Researcher: The target is a YqcC-like domain-containing protein from Vibrio: MPTQHQVSALLAQLETQMSALQLWQASSPSQAALSSEQPFAIDTLEPNEWLQWIFIVRINALIEQKQPLPTGFEILPYFEQVGKNQPEMETLLQTISQLDKAFTPC

The starting nanobody, numbered sequentially along its chain, is: QVQLVESGGGLVQPGGSLRLSCAASGFTLSDFRSSWVRQAPGEGFEWVSSISTDGSTSDGDSAKGRFTTSRDDAKNTLYLQMSNLQPEDTGVYYCATLTEEDPHFKIYSWGQGTQVTVSS

Co-folded model of the target and the binder:
């Protein structure tokens, strides 16, 4: 089981990588967009917006509140399809792969 | 382990029909909202339809009138019945299940997809 420190480090790495690709945003999407009921908010958010404003925000909040982290999910399959023909995404996908492993039950 | 496996894709002529299956293991499918999504070659993902825990469905614009989503609880399997298929329906079809219910954190398990090709 990964520690909250390991996850926090991976999220910080992800932010740095997204910033270098100009995928990190200063302003949040609308509340309506964030409230999508669809998988990965595919009807309202770009993939980087879901990653920043749904996933990273929520996991950091759980860490700050010292709440248990969720397990038994994976996000890499979605992001692999997003980055399929974008070789600049390769390092980002490696970090997402490490996050998926961190959230897999032991 | 939570797992979703799509099947039933194939090659079909325009106007044809096809039924996709999504077999779930490691969890009870009817406890969660499930969705079908698709990706055409070179495109982003498109939401097709969803089914709620109570069995009610909601459909995206492309699915209305042509596709029916259902769930067989005894088999722990989600279905997508497609009719009147057209070439623009070509793509990889995925099922996704919401495995965490939080208004601000919706995580889906995501299958590997099944290919549907509509070609004359």
């Amino acid at each position: 089981m990964p520690t909250q420190h390991q996850v926090s480090a991976l999220l910080a790495q992800l932010e740095t990588q997204m910033s270098a690709l100009q995928l990190w945003q200063a302003s949040s999407p609308s509340q309506a967009a964030l409230s999508s009921e669809q998988p990965f908010a595919i009807d309202t958010l770009e993939p980087n917006e879901w990653l920043q404003w749904i996933f990273i925000v929520r996991i950091n909040a759980l860490i700050e509140q010292k709440q248990p982290l969720p397990t038994g999910f994976e996000i890499l399959p979605y992001f692999e399809q997003v980055g399929k023909n974008q070789p600049e995404m390769e390092t980002l996908l490696q970090t997402i792969s490490q996050l998926d492993k961190a959230f897999t039950p032991c | 382990q939570v797992q979703l496996v799509e099947s039933g894709g194939g090659l079909v002529q325009p106007g044809g029909s096809l039924r996709l299956s999504c077999a779930a293991s490691g969890f009870t499918l009817s406890d969660f909202r499930s969705s079908w999504v698709r990706q055409a070659p070179g495109e982003g993902f498109e939401w097709v339809s969803s089914i709620s825990t109570d069995g009610s469905t909601s459909d995206g614009d492309s699915a209305k009138g042509r596709f029916t989503t259902s769930r067989d609880d005894a088999k722990n399997t989600l279905y997508l019945q497609m009719s009147n298929l057209q070439p623009e329906d070509t793509g990889v079809y995925y099922c996704a299940t919401l495995t965490e219910e939080d208004p601000h954190f919706k995580i889906y398990s995501w299958g590997q997809g099944t290919q549907v090709t509509v070609s004359s």

Modeller: Every structure and outcome here is computed, not measured, with effects judged from the predicted interface.

Researcher: The first step is Tyr108→Val in the binder's CDR3. The tyrosine lies against the target's Pro39 and hydrogen-bonds to its Glu37 backbone. What happens?

Modeller: Computed binding holds level, so the starting design stays. Valine meets the target's Pro39 and Phe40, while binder Arg33 takes up a bond to the Glu37 backbone, perhaps compensating.

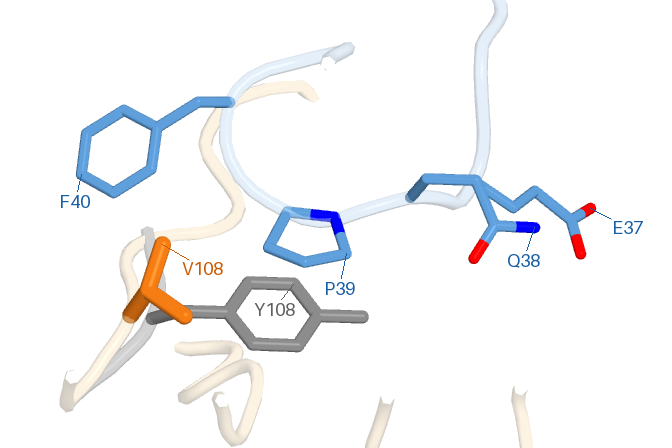
Tyr108→Val beside the target's Glu37 to Phe40, with the old side chain gray, the new orange and the target blue. Dashes in these pictures mark polar contacts in a single prediction; the text follows the consensus of the predictions, so the two can differ.

Researcher: What about Phe32→Arg with Phe105→Ile? Phe32, in CDR1, has no lasting contact, while Phe105, in CDR3, touches the target's Phe55, Arg58, Ile59 and Pro70.

Modeller: The pair ranks better and is carried forward. Arg32 makes no contact either, and Ile105 sits against the target's Ile54, Phe55 and Arg58. An aliphatic side chain may fit that helix better than a ring, though neither swap is tested alone.

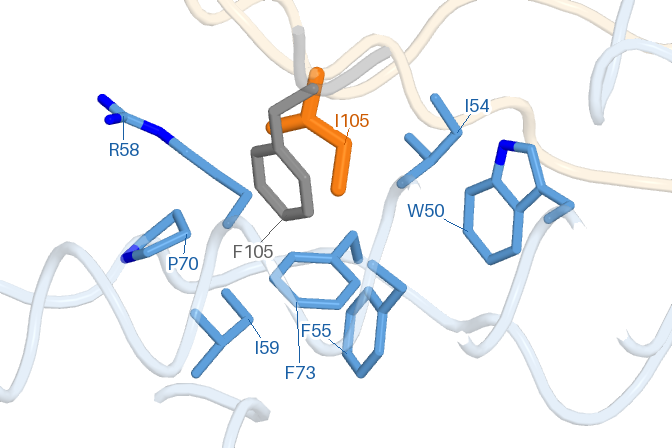
Phe105→Ile near the target's Ile54, Phe55 and Arg58.

Researcher: Next come Arg33→Gly and Tyr108→Trp. Arg33 only grazes the target's Glu37 and Gln38, and Tyr108 keeps its original contacts.

Modeller: The ranking is essentially unchanged, and neither is kept. Glycine loses touch, tryptophan covers the target's Pro39 and Phe40, and binder Trp47 loses its hydrogen bond to target Gln38. Position 108 seems to tolerate nonpolar side chains of quite different sizes.

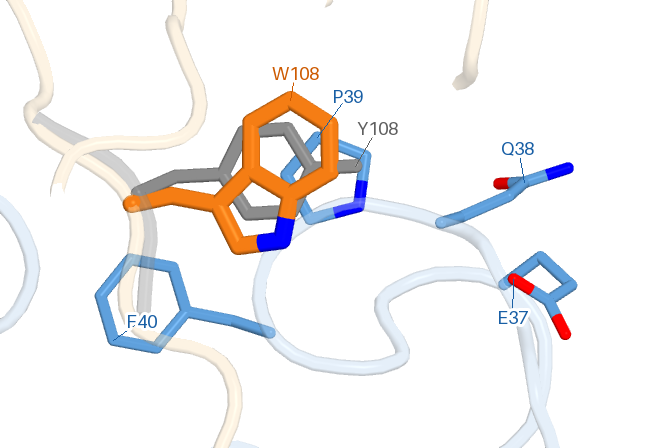
Tyr108→Trp beside the target's Pro39 and Phe40.

Researcher: And Arg33→Lys alone, at that same lightly touching position?

Modeller: Computed binding goes up, making this the best design so far. Lysine keeps the positive charge and just brushes the target's Glu37. Binder His104 gains a hydrogen bond to target Arg58, so the benefit may be indirect.

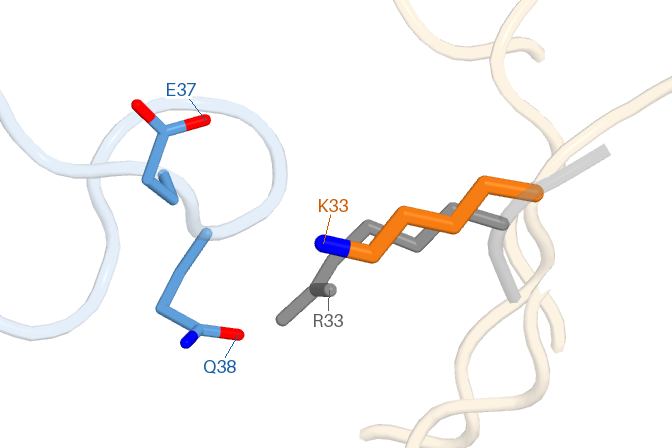
Arg33→Lys near the target's Glu37 and Gln38.

Researcher: How does Ser109→Thr fare? That CDR3 serine has no regular contact with the target.

Modeller: It ranks worse and is dropped. Threonine makes no contact either, but binder His104's new bond disappears. The branched side chain might disturb the loop, though local contacts don't explain the result.

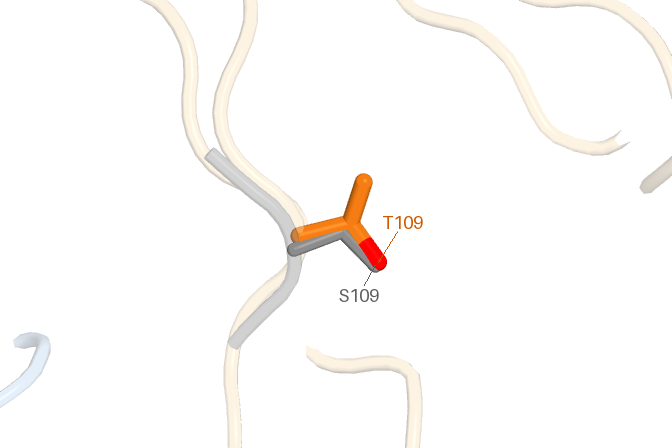
Ser109→Thr, with no target residue near enough to draw.

Researcher: Now Pro103→Gln and Ile107→Leu, both in CDR3. Pro103 is clear of the target, whereas Ile107 nestles against its Trp50, Phe55 and Phe73.

Modeller: This is expected to be a weaker binder, so both are discarded. Gln103 stays clear, and leucine keeps all three aromatic partners and adds target Pro70. However, binder Ala96 leaves target Pro39, and binder Glu100 leaves target Phe73. Leucine's different branching may unsettle the loop, but this step cannot separate the swaps.

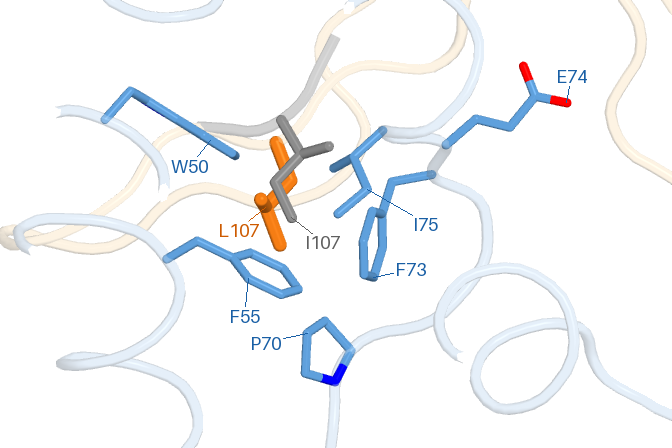
Ile107→Leu among the target's Trp50, Phe55, Pro70 and Phe73.

Researcher: What of Glu100→Phe with Ile107→Glu? Glu100 rests on the target's Pro70 and Phe73, next to Ile107's aromatic pocket.

Modeller: Computed binding falls sharply, and the pair is rejected. The binder has no reliable placement, so new contacts can't be read. Burying a carboxylate among aromatic rings is probably costly, though Phe100 may contribute.

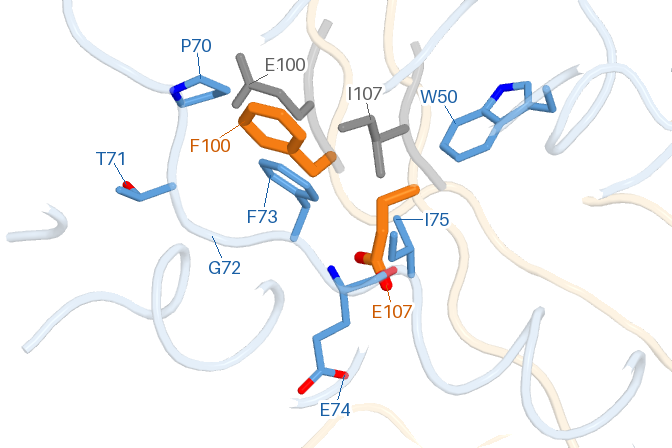
Ile107→Glu and Glu100→Phe near the target's Trp50, Pro70 and Phe73.

Researcher: Then there are Ala96→Trp and Asp102→Trp in CDR3. Ala96 touches the target's Pro39, and Asp102 forms a salt bridge with its Arg58.

Modeller: That ranks worse and is set aside. Trp96 reaches the target's Pro39, Phe40, Ile42 and Tyr78, and Trp102 its Arg58, Ile59 and Phe73. But the salt bridge is gone and the binder shifts, suggesting that the bulk displaces a better fit.

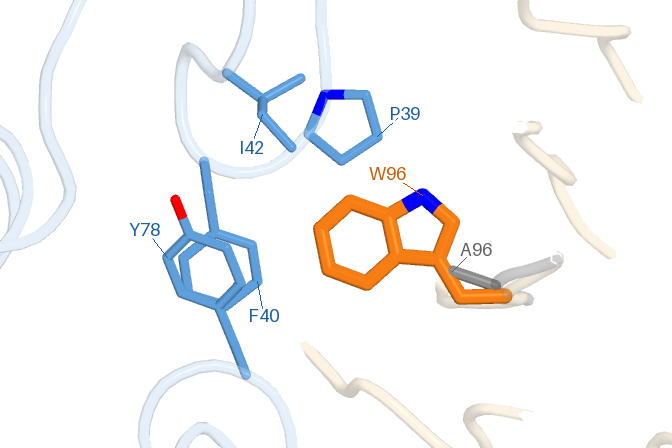
Ala96→Trp near the target's Pro39, Phe40, Ile42 and Tyr78, with the old binder laid onto the new pose.

Researcher: And Ala96→Arg with Tyr108→Phe? Both old residues lean on the target's Pro39.

Modeller: Far worse in the ranking, with no trustworthy pose, so neither stays. Since position 108 has accepted valine and tryptophan, the likelier cause is a long, charged arginine crowding a largely nonpolar site.

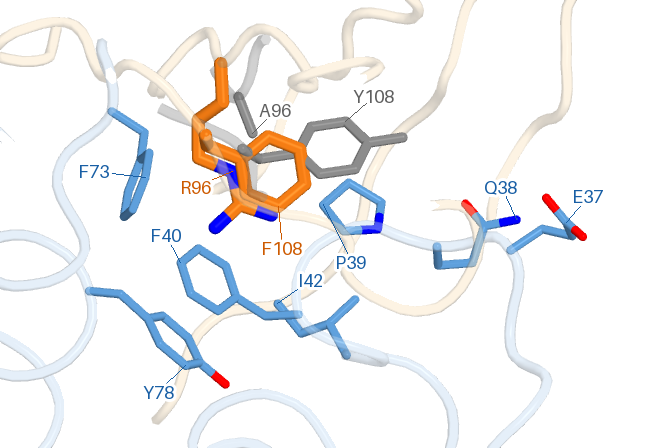
Tyr108→Phe and Ala96→Arg near the target's Pro39, Phe40 and Tyr78.

Researcher: Consider Ser35→Gly with Ile105→Arg. Ser35, in CDR1, touches the target's Pro39, and Ile105 its Ile54, Phe55 and Arg58.

Modeller: A much weaker binder is expected, and both are dropped. The docking becomes uncertain. Arginine would put a positive charge beside the target's Arg58, and glycine removes a side chain from its Pro39; either could hurt.

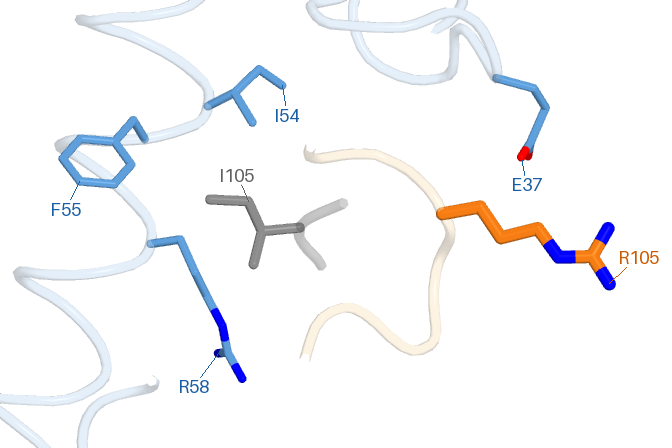
Ile105→Arg laid onto the earlier pose, near the target's Ile54, Phe55 and Arg58.

Researcher: What about Thr99→Ile with Ile105→Leu? Thr99, in CDR3, contacts the target's Phe73, and Ile105 still lies along the helix.

Modeller: Computed binding goes up, and both join the best design so far. Ile99 only skims target Gly72, while Leu105 keeps isoleucine's partners and adds target Ile59. Binder Ile107 also reaches target Ile75. Fuller hydrophobic contact may be responsible, and the gain comes despite binder His104 losing its hydrogen bond.

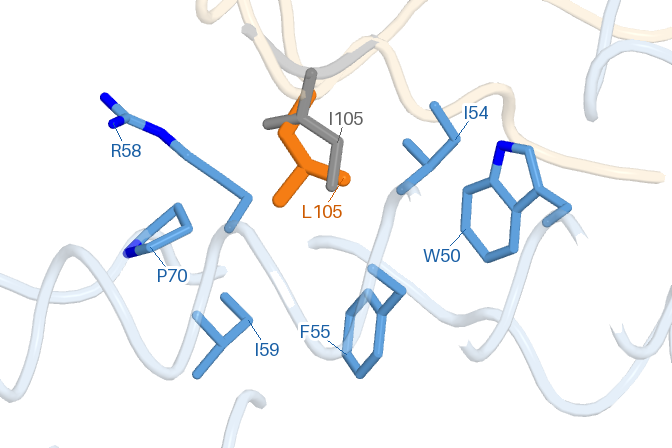
Ile105→Leu beside the target's Ile54, Phe55, Arg58 and Ile59.

Researcher: Next, Glu100→Ile with Pro103→Gln. Glu100 now touches just the target's Pro70, and Pro103 nothing.

Modeller: This ranks better, and both are kept. Ile100 covers the target's Pro70 and Phe73, a surface that plausibly prefers hydrocarbon to charge, although the recent contacts with target Ile59 and Ile75 lapse. Gln103 remains out of contact. Its presence here points toward Leu107 as the earlier pairing's problem.

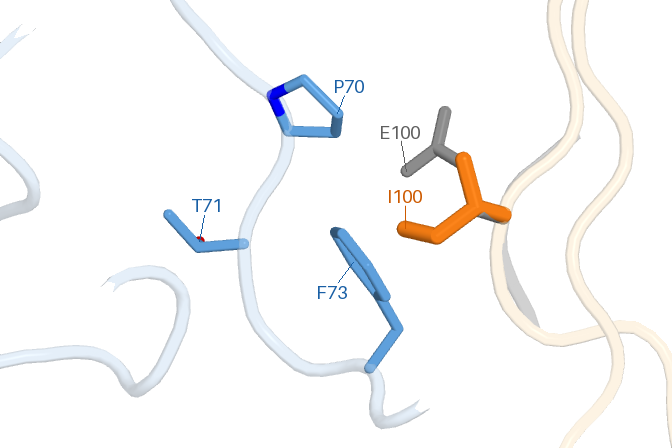
Glu100→Ile by the target's Pro70, Thr71 and Phe73.

Researcher: How about Ile107→Lys alone, where isoleucine meets the target's Trp50, Phe55 and Phe73?

Modeller: Computed binding drops steeply, so isoleucine stays. No dependable pose emerges, and this time a single swap is responsible. The pocket probably cannot make up for stripping water from a charged group.

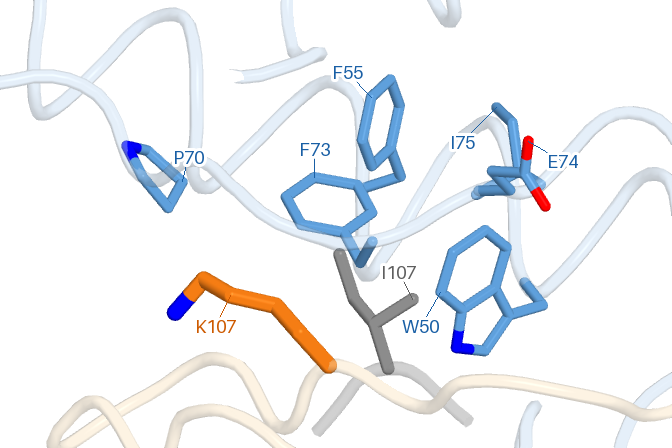
Ile107→Lys among the target's Trp50, Phe55 and Phe73.

Researcher: And Ile99→Val with Ile107→Thr? Ile99 lightly touches the target's Gly72 and Phe73, and Ile107 occupies the pocket.

Modeller: The pair ranks far worse and is discarded. Valine keeps the same faint contacts. Threonine holds the target's Trp50 and Phe73 but loses Phe55, and binder Trp110 slips off target Pro39 and Pro77. Threonine is branched like isoleucine, but probably too small and polar here.

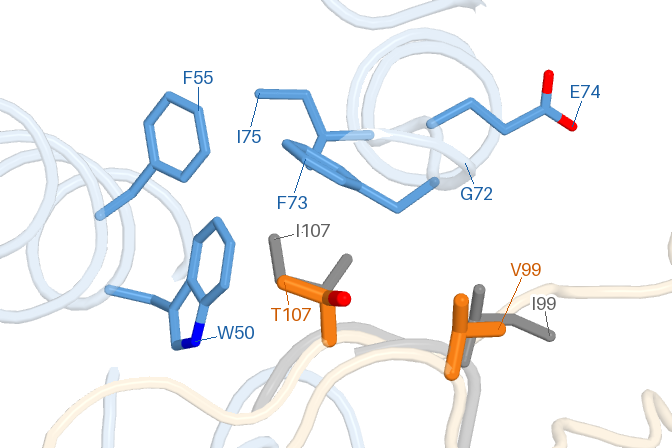
Ile107→Thr and Ile99→Val near the target's Trp50, Phe55, Gly72 and Phe73.

Researcher: What if Ile107→Thr comes with Asp102→Ser, replacing the salt-bridge partner of the target's Arg58?

Modeller: This too is expected to bind much more weakly, and it isn't kept. Serine makes no lasting contact, threonine again misses target Phe55, and binder His104 and Leu105 both leave target Arg58. The shared threonine is the common suspect, so the salt bridge's own worth remains unclear.

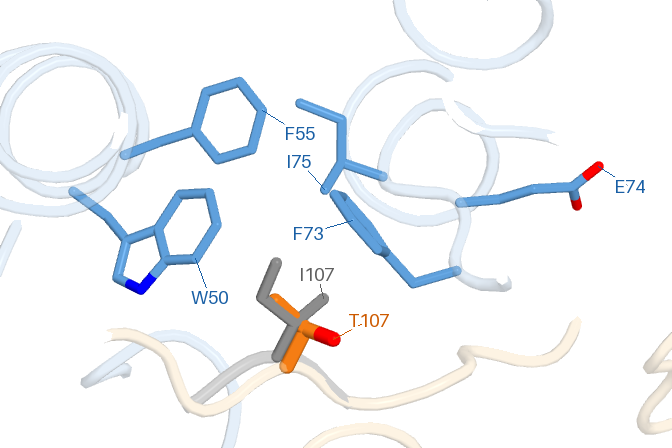
Ile107→Thr near the target's Trp50, Phe55 and Phe73.

Researcher: Now Ile107→Val with Tyr108→Gly, changing the pocket residue and the tyrosine that contacts the target's Glu37 backbone and Pro39.

Modeller: Computed binding goes down a long way, and both are dropped. Valine touches the target's Phe40, Trp50 and Phe73 but not Phe55, while glycine has only glancing contacts. An underfilled pocket, a floppier loop or both could explain it.

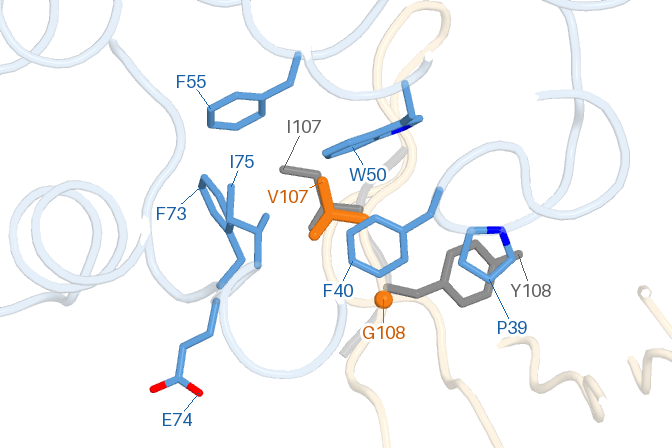
Ile107→Val and Tyr108→Gly near the target's Pro39, Phe40, Trp50 and Phe73.

Researcher: Which design is best overall?

Modeller: The one carrying Phe32→Arg, Arg33→Lys, Thr99→Ile, Glu100→Ile, Pro103→Gln and Phe105→Leu. It ranks far better than the start, with a confidently predicted interface: QVQLVESGGGLVQPGGSLRLSCAASGFTLSDRKSSWVRQAPGEGFEWVSSISTDGSTSDGDSAKGRFTTSRDDAKNTLYLQMSNLQPEDTGVYYCATLIIEDQHLKIYSWGQGTQVTVSS

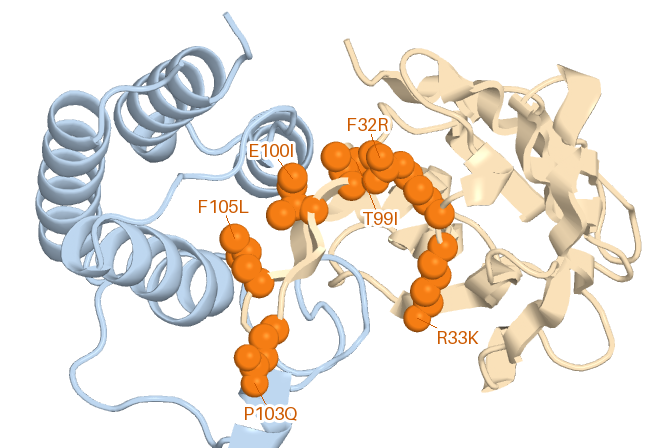
The final complex, with the target pale blue, the binder pale orange and the changed side chains as orange spheres.

Researcher: What does this target want from a binder?

Modeller: The predictions favor a well-fitted hydrophobic CDR3. Isoleucine at 107 suits the target's Trp50, Phe55 and Phe73, and every design replacing it ranks lower. Leucine at 105 suits the target's Ile54, Phe55 and Arg58, and isoleucine at 100 its Pro70 and Phe73, though both arrived in paired swaps.

Around the target's Pro39, the predictions favor small residues at binder positions 35 and 96, while 108 accepts tyrosine, valine or tryptophan. Framework residues Val37, Phe45, Trp47, Tyr94 and Trp110, all unvaried, cover the target's Gln38 to Phe40, Ile42, Pro77, Tyr78 and Gln81. Salt bridges link binder Asp102 to target Arg58, and binder Lys106 to target Glu37.

Above all, the predictions argue against charge at 107. With less certainty, they also disfavor smaller residues there, bulk at 96, arginine at 105 and giving up Asp102.